Client: Which surface of the target does this minibinder cover? The target is the acetolactate synthase small subunit from Gelidibacter algens.

Target sequence: MKNKFFTLEILVENKLWVLSKIIEVFQIKRINLISLYKSNLVLGKKSNLIIELYSNSLCLVNIIECLKRIENVNSIIILPERNIVKIIVALFKIRTSLQMNNSIINDVVLQFQARILESTQDYTIILLADTNDKINLLYEILEPHEILEFSRSSNVLMSTI

Starting binder: MKKLTPAERTELLLELFVLAEAAAEEQGLDSWGIKLNFDWEEDDEEFVENIKEAAREAAERLR

Predicted complex (target, then binder):
């Protein structure tokens, strides 16, 4: 059985011990937890969890059965990738090079719709908010030009349904 | 071998989530997310380092 990424949307009551029980299931089943995104719903009584995990289909079914038994878990949905808006915010600090002029930076800004946040004679900071694939592609393009520092957020996720 | 119990690993994760919640609240946000990339079979040192990195990233949103 081949491992792949899955995304679950879980509606829970907004209590810390519910998160503890959910994490315990992942721990006991030894399932790699890739990311967790939590948003509070109206009035703050319930929260929507979007969890990305790396596993196989048999383990996923097992995890879902375990999670359903937790008292304050209201619903669980497997989100197909087409129903997820997923954005990462990344900052790239690169050395400002006289050899670079403005050519590669301008190309990157236009191609990726990135934004220059700060530019000094020593370094330039570029912001990109996009998919993980685009962030990785930009990293590969910038790597030969001396990346001084790279920082990225977790996923910001929203279901389109 | 292992020095952390499963409960202790869960406690560290919960502390991270509390920090993320506090950081989001200080920014007036109703949501937060954390990239974890944990392999539960990794040793304790690697697990702790991953938690520390995620905590630093969550805290940086406020600084």
């Amino acid at each position: 059985m081949k491992n792949k990424f899955f995304t679950l949307e879980i509606l829970v009551e907004n209590k810390l011990w519910v998160l503890s029980k959910i994490i315990e299931v992942f721990q006991i089943k030894r399932i790699n937890l890739i990311s967790l995104y939590k948003s509070n719903l109206v009035l703050g009584k319930k929260s929507n969890l979007i969890i990305e995990l790396y596993s196989n289909s048999l383990c996923l079914v097992n995890i879902i059965e375990c999670l359903k038994r937790i008292e304050n878990v209201n619903s669980i949905i497997i989100l197909p990738e087409r129903n997820i808006v997923k954005i990462i915010v990344a900052l790239f600090k690169i050395r400002t090079s006289l050899q670079m002029n403005n050519s590669i930076i301008n190309d990157v800004v236009l191609q990726f719709q990135a934004r220059i946040l700060e530019s000094t004679q020593d370094y330039t900071i570029i912001l990109l908010a996009d998919t993980n694939d685009k962030i990785n592609l930009l990293y590969e393009i910038l790597e030969p030009h001396e990346i001084l520092e790279f920082s990225r957020s977790s996923n910001v996720l929203m279901s389109t349904i | 071998m292992k020095k952390l119990t499963p409960a202790e690993r869960t406690e560290l994760l919960l502390e991270l989530f509390v920090l993320a919640e506090a950081a989001a609240e200080e920014q007036g946000l109703d949501s937060w997310g954390i990239k974890l990339n944990f392999d539960w079979e990794e040793d304790d040192e690697e697990f702790v380092e991953n938690i520390k990195e995620a905590a630093r990233e969550a805290a940086e949103r406020l600084r």

Consultant: It covers a helix, a neighbouring strand and the loop between them. The binder's first helix lies against the target helix around Ile23, while its strand and flanking loops pair with the target backbone from Leu33 to Asn40. All structures and outcomes here are model predictions, untested by experiment.

Client: Tell me plainly whether L14V helps or harms binding.

Consultant: It helps, by prediction. In the binder's first helix, Leu14 touches target Leu16, Leu19 and Ser20. The shorter valine meets Ser20 and Ile23, perhaps letting the helices sit together more comfortably, though contacts also shift elsewhere. This mutant becomes the working design.

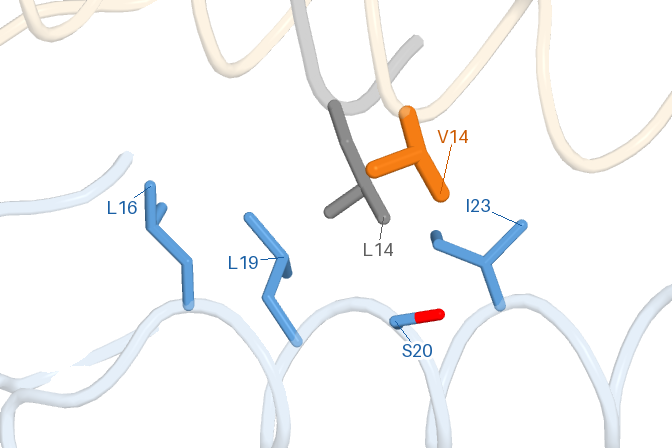
L14V beside target Leu16, Leu19, Ser20 and Ile23, with the old side chain gray, the new one orange and target residues blue. Dashes in these pictures mark polar contacts in a single prediction; the description keeps to bonds found in a majority of the models.

Client: With L13S, S31N and R61E, would the complex be more or less stable?

Consultant: Much less stable in the model, with no reliable placement. Binder Leu13 normally covers target Ile23, Ser31 hydrogen-bonds to target Tyr37, and Arg61 only grazes the target. Losing nonpolar cover or disturbing that bond could each be responsible.

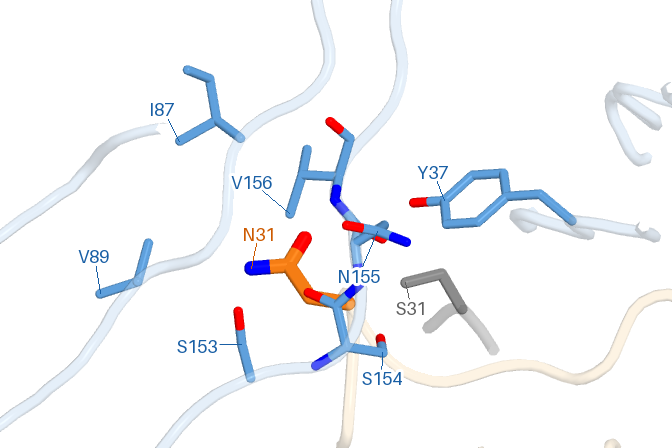
S31N overlaid on the earlier pose, near target Tyr37, Ser154 and Asn155.

Client: Will the target be bound less tightly after T10V, F38L and D39S?

Consultant: No, more tightly, as predicted, and all three are carried forward. Binder Thr10 touches target Ile23, whereas valine, similarly shaped but nonpolar, also reaches Glu24 and Gln27. In the binder's loop, Leu38 trades side-chain packing for a backbone hydrogen bond with target Leu33, and Ser39 gives up aspartate's bond to target Asn32. Their contributions cannot be separated.

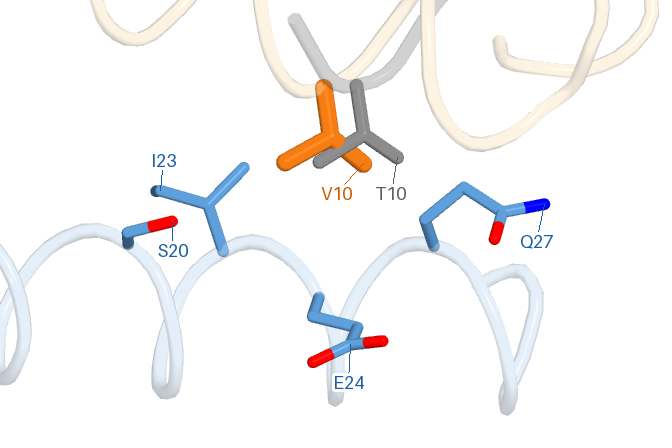
T10V with target Ile23, Glu24 and Gln27.

Client: Should the V18S, A20I, R61A mutant be considered a downgrade?

Consultant: Yes, a large predicted downgrade, without a dependable pose. Binder Val18 rests against target Leu16, and Arg61 against target Ser154. Binder Ala20 has no steady target contact, although a bulkier residue there might disturb the binder's own fold.

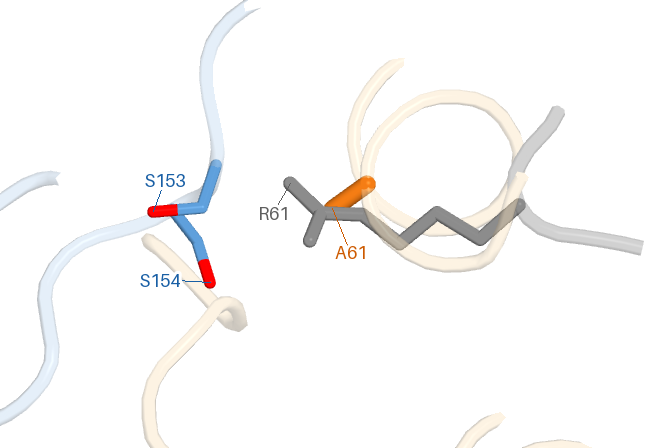
R61A overlaid on the earlier pose, beside target Ser153 and Ser154.

Client: Is the E21D, L36F, E41R mutant a poorer binder?

Consultant: Yes, it is predicted to be far poorer, and its position is uncertain. Shortening binder Glu21 may break its salt bridge to target Lys38. Phenylalanine could crowd the spot where binder Leu36 meets target Leu33, and Arg41 would put positive charge near target Arg30.

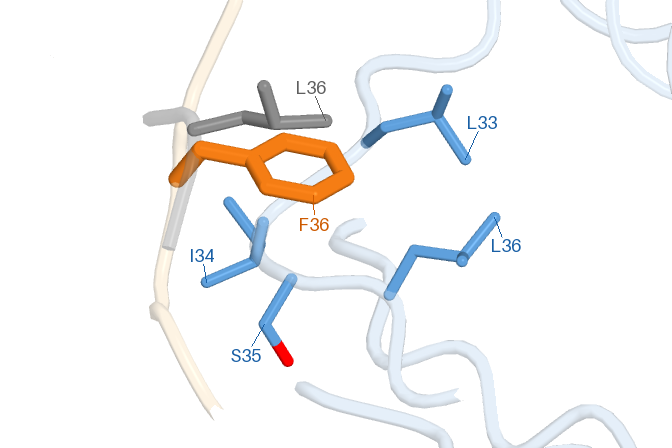
L36F superimposed on the earlier pose, along target Leu33 to Leu36.

Client: Do D30Q, S39N and R61L help or harm?

Consultant: Neither, really, in the predictions, so the working design stays. Binder residue 30 bonds to target Asn40 through its backbone, which glutamine preserves. Binder residue 39 still only brushes target Asn32, and Leu61 loses the contact with target Ser154 at no evident net cost.

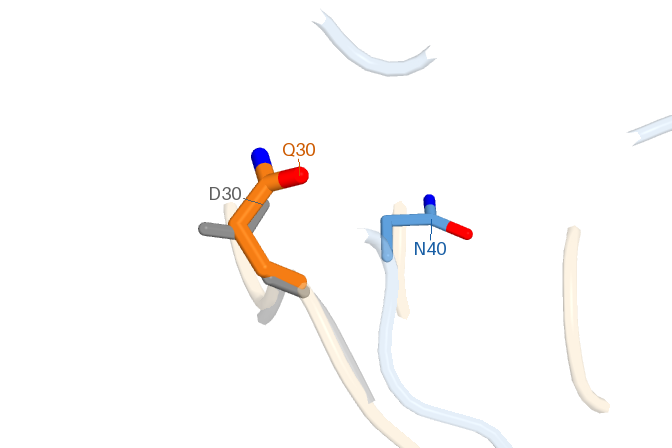
D30Q next to target Asn40.

Client: Would V10I, V18T and N50R make the complex more or less stable?

Consultant: About equally stable, as modelled, and none is kept. Binder Ile10 retains target Ile23 and Glu24 but not Gln27, Thr18 eases away from target Leu16, and Trp40 gains contact with target Ile23. Position 50, in the binder's second helix, has no steady target contact either way.

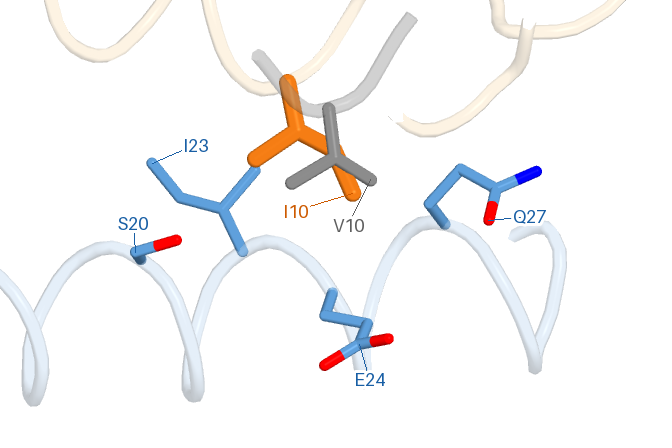
V10I with target Ser20, Ile23, Glu24 and Gln27.

Client: Is the target held less tightly after W32L, K35S and L38E?

Consultant: Yes, far less tightly by prediction, with no convincing arrangement. Binder Trp32 lies across target Leu36 and Lys38, and leucine offers less surface. Binder Glu38 would bring a charge near the target's nonpolar Leu33, while Lys35 has little contact to lose.

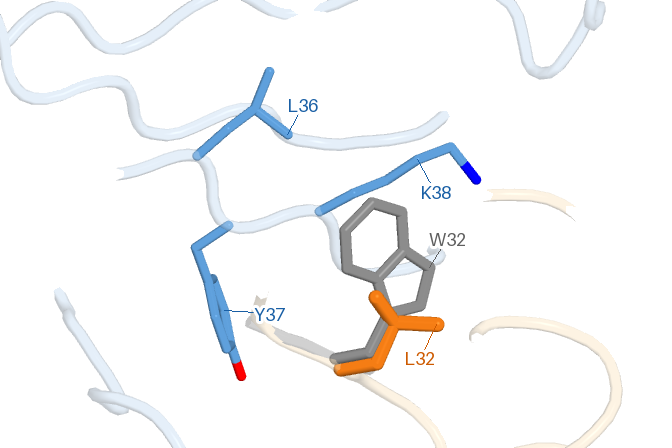
W32L against target Leu36, Tyr37 and Lys38.

Client: Would W32Y, G33M and I34D count as a downgrade?

Consultant: Yes, a severe one in the model, which cannot place the binder reliably. All three alter the pairing strand, where binder Trp32 and Ile34 make backbone bonds with target Lys38 and Leu36, and Gly33 makes slight contact. Aspartate is a poor strand former, a plausible but unisolated cause.

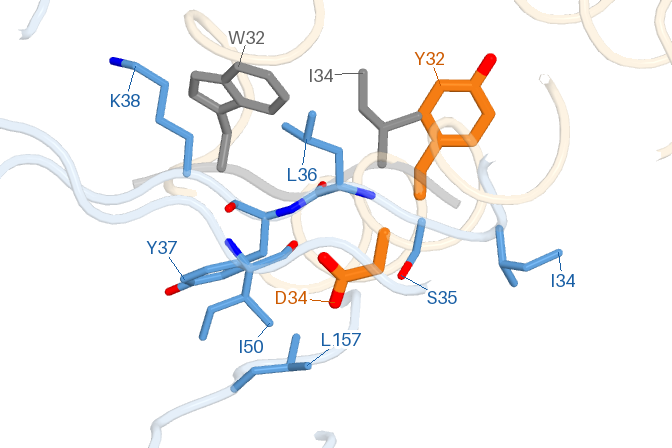
W32Y and I34D overlaid on the earlier pose, along target Ile34 to Lys38.

Client: Do S31Y, N37Y and R61E make a poorer binder?

Consultant: Yes, much poorer as computed, with the pose unresolved. Binder Ser31 fits against target Tyr37 and Ser39, where tyrosine may be too large. The other mutations could disturb binder Asn37's backbone bond to target Ile34, or Arg61's contact with target Ser154.

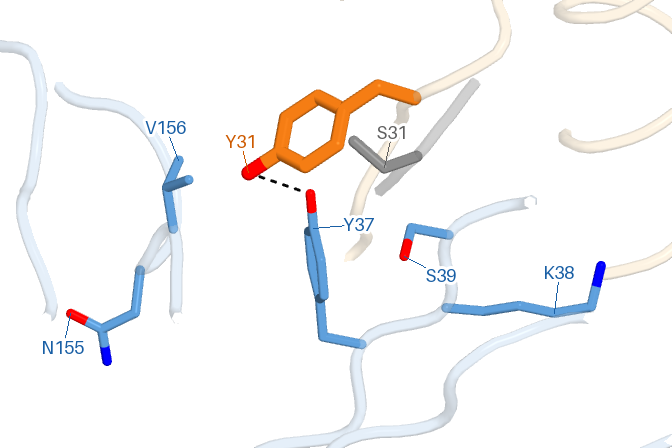
S31Y near target Tyr37, Lys38 and Ser39.

Client: Plainly, do S31Q, W32Y and W40Y help or harm?

Consultant: They harm predicted binding greatly, leaving no trustworthy pose. Besides altering the strand contacts at binder Ser31 and Trp32, they replace Trp40, which nestles among target Phe26, Gln27, Arg30 and Ile31 and hydrogen-bonds to the backbone there. Tyrosine may not reproduce that geometry.

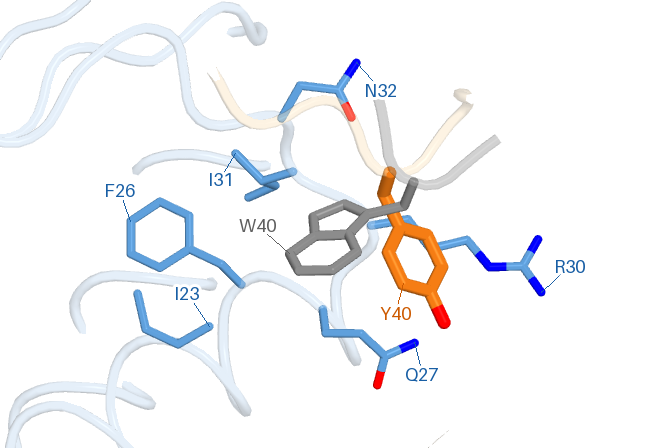
W40Y superimposed on the earlier pose, among target Phe26, Gln27, Arg30 and Ile31.

Client: If L13I, F17L, V18S and R61A went in, would the complex be more or less stable?

Consultant: More stable, the model predicts, and all four join the working design. Binder Ile13 and Leu17 both keep target Ile23, though Leu17 loses phenylalanine's reach to target Leu19 and Leu36. Binder Ser18 scarcely meets target Leu16, and Ala61 still touches target Ser154. Since V18S and R61A are tolerated here, A20I becomes the likelier culprit in their earlier combination.

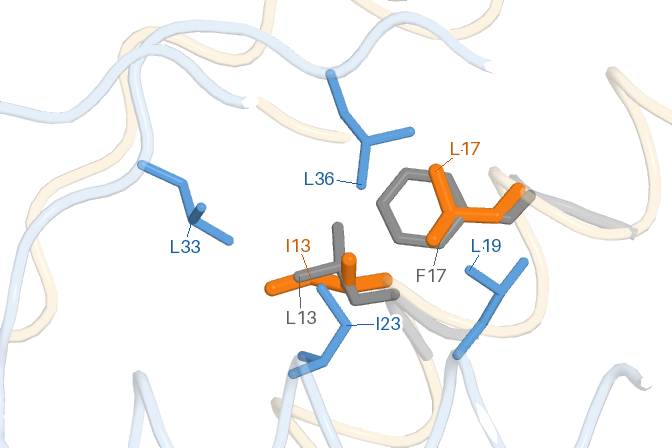
F17L and L13I with target Leu19, Ile23, Leu33 and Leu36.

Client: Will the target be bound less tightly after L17F alone?

Consultant: Yes, far less tightly in the prediction. Phenylalanine regains target Leu19 and Leu36, but binder Trp40 loses its packing against target Ile31 and its backbone bond to Asn32. The larger ring may shift the binder enough to unsettle that loop, so added contacts need not mean a better fit.

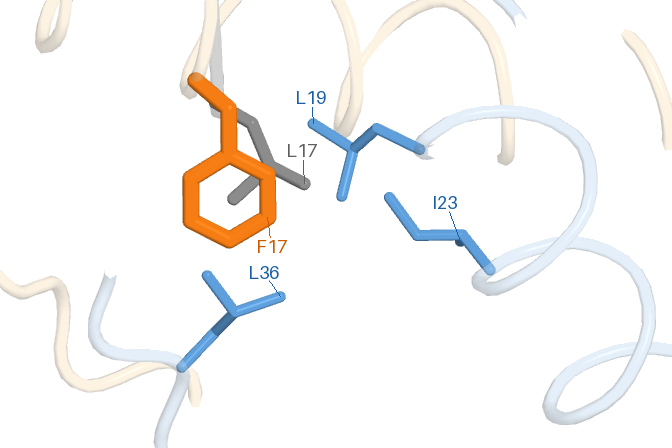
L17F beside target Leu19, Ile23 and Leu36.

Client: Is the V10R, E21L, D30S mutant a downgrade from the working design?

Consultant: Yes, a large predicted downgrade. Binder Arg10 gains a hydrogen bond to target Gln27 but leaves Ile23, and binder Leu21 cannot form the salt bridge to target Lys38. Binder Ser30 keeps the backbone bond to target Asn40, making the other two the likelier causes.

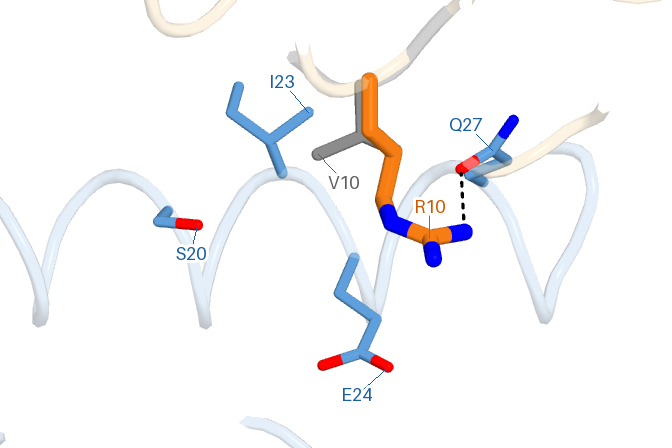
V10R with target Ile23, Glu24 and Gln27.

Client: Is the mutant with V10I, V14W, E41T and A61L a poorer binder?

Consultant: Yes, far poorer by prediction, with no settled placement. Tryptophan may not fit where binder Val14 meets target Ser20, and E41T removes a salt bridge to target Arg30. Binder Ile10 and Leu61 each appear in an earlier neutral mutant, so they are weaker suspects.

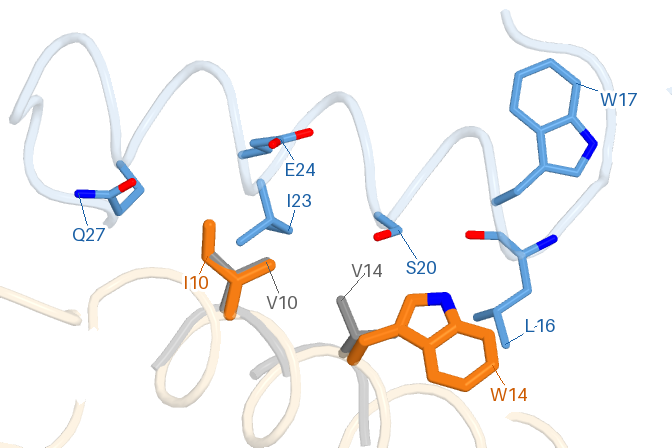
V10I and V14W overlaid on the earlier pose, near target Leu16, Trp17, Ser20 and Ile23.

Client: Do V14L, S31G and N37G help or harm?

Consultant: They harm modelled binding substantially. Binder Gly31 loses serine's hydrogen bond and packing with target Tyr37. Binder Leu14 still touches target Ser20, and Gly37 keeps its backbone bond to target Ile34. Still, V14L reverses an earlier gain, and the glycines may make the pairing segment too flexible.

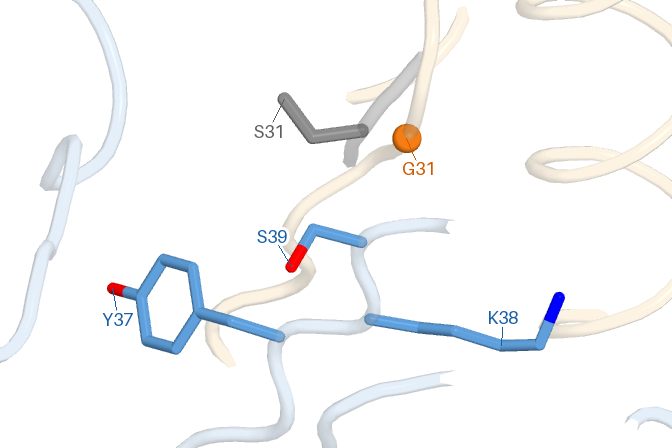
S31G beside target Tyr37, Lys38 and Ser39.

Client: With I13V, G33W and L38F, is the complex more or less stable?

Consultant: More stable, as predicted, and this becomes the working design. Where glycine offers almost nothing, binder Trp33 spreads over target Ser35, Tyr37, Lys86, Asn155 and Leu157, with a backbone hydrogen bond to Ser154. Binder Val13 retains target Ile23, while Phe38 loses the backbone bond to target Leu33. The newly covered surface is a plausible explanation, although no mutant isolates it.

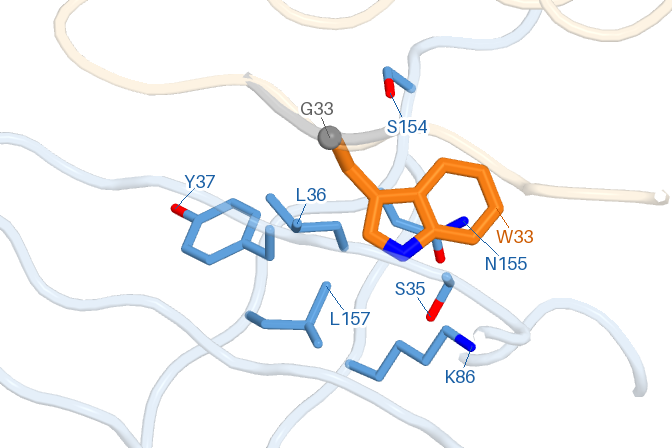
G33W among target Ser35, Tyr37, Lys86, Ser154, Asn155 and Leu157.

Client: Will binding be less tight after E21Y, D30N and K35R?

Consultant: Yes, it is expected to be much weaker, and no reliable pose emerges. Binder Glu21 again gives up the charge that pairs with target Lys38. That seems likelier to matter than changing binder Asp30, which bonds through its backbone, or Lys35, which only skims the target strand.

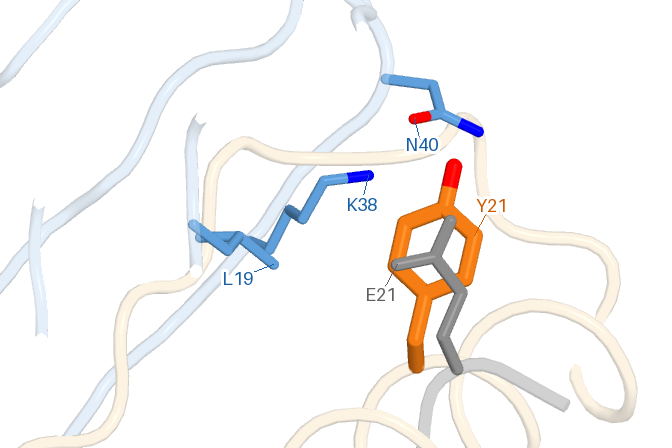
E21Y superimposed on the earlier pose, near target Leu19, Lys38 and Asn40.

Client: Should W40F be considered a downgrade?

Consultant: Yes, a large one in the model. Binder Trp40 sits between the target's helix and loop, hydrogen-bonding to the backbone of Phe26 and Ile31. Phenylalanine is smaller and lacks the ring NH, which probably explains why it leaves that site. The pose shifts, Phe40 lands along target Leu33 to Leu36, and binder Glu41 loses its salt bridge to target Arg30.

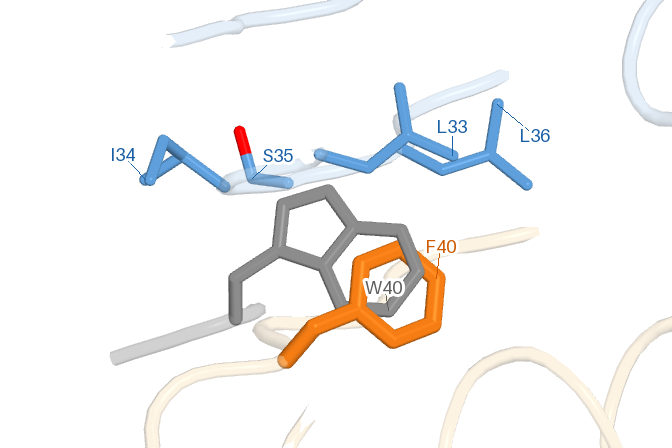
W40F with the old binder overlaid on the new pose, beside target Leu33 to Leu36.

Client: Which design comes out best overall?

Consultant: The working design after I13V, G33W and L38F. It is predicted to bind far better than the start, with a confidently modelled interface. Its net mutations are T10V, L13V, L14V, F17L, V18S, G33W, D39S and R61A.

Final binder: MKKLTPAERVELVVELLSLAEAAAEEQGLDSWWIKLNFSWEEDDEEFVENIKEAAREAAEALR

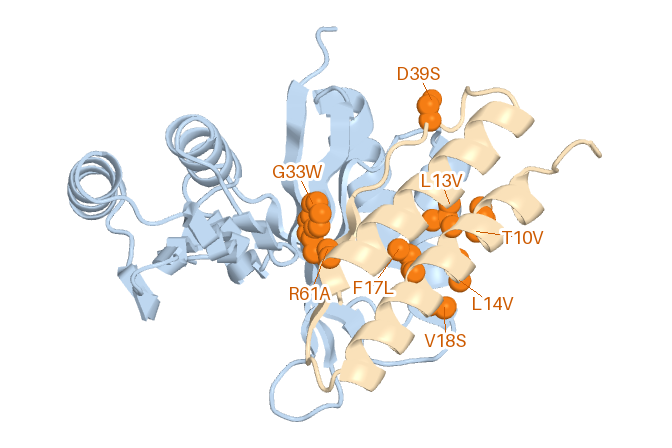
The whole final complex, with the target pale blue, the binder pale orange and side chains that differ from the start as orange spheres.

Client: So what does this target want from a binder?

Consultant: The predictions favor backbone pairing along the target strand, supported by a small hydrogen-bonding serine at binder position 31 and broad tryptophans at 32 and 33. In the following loop, they favor Trp40, which combines packing with hydrogen bonding. Against the target helix around Ile23, they favor modest aliphatic side chains: valine at binder positions 10, 13 and 14, and leucine at 17. Binder Glu21 and Glu41 complement target Lys38 and Arg30.

Single mutations argue most directly against phenylalanine at binder positions 17 and 40, and against leucine at 14. Combined mutants suggest, less certainly, that a designer should avoid replacing binder Ser31 or Trp32, removing the salt bridges, or putting poor strand formers into the pairing segment.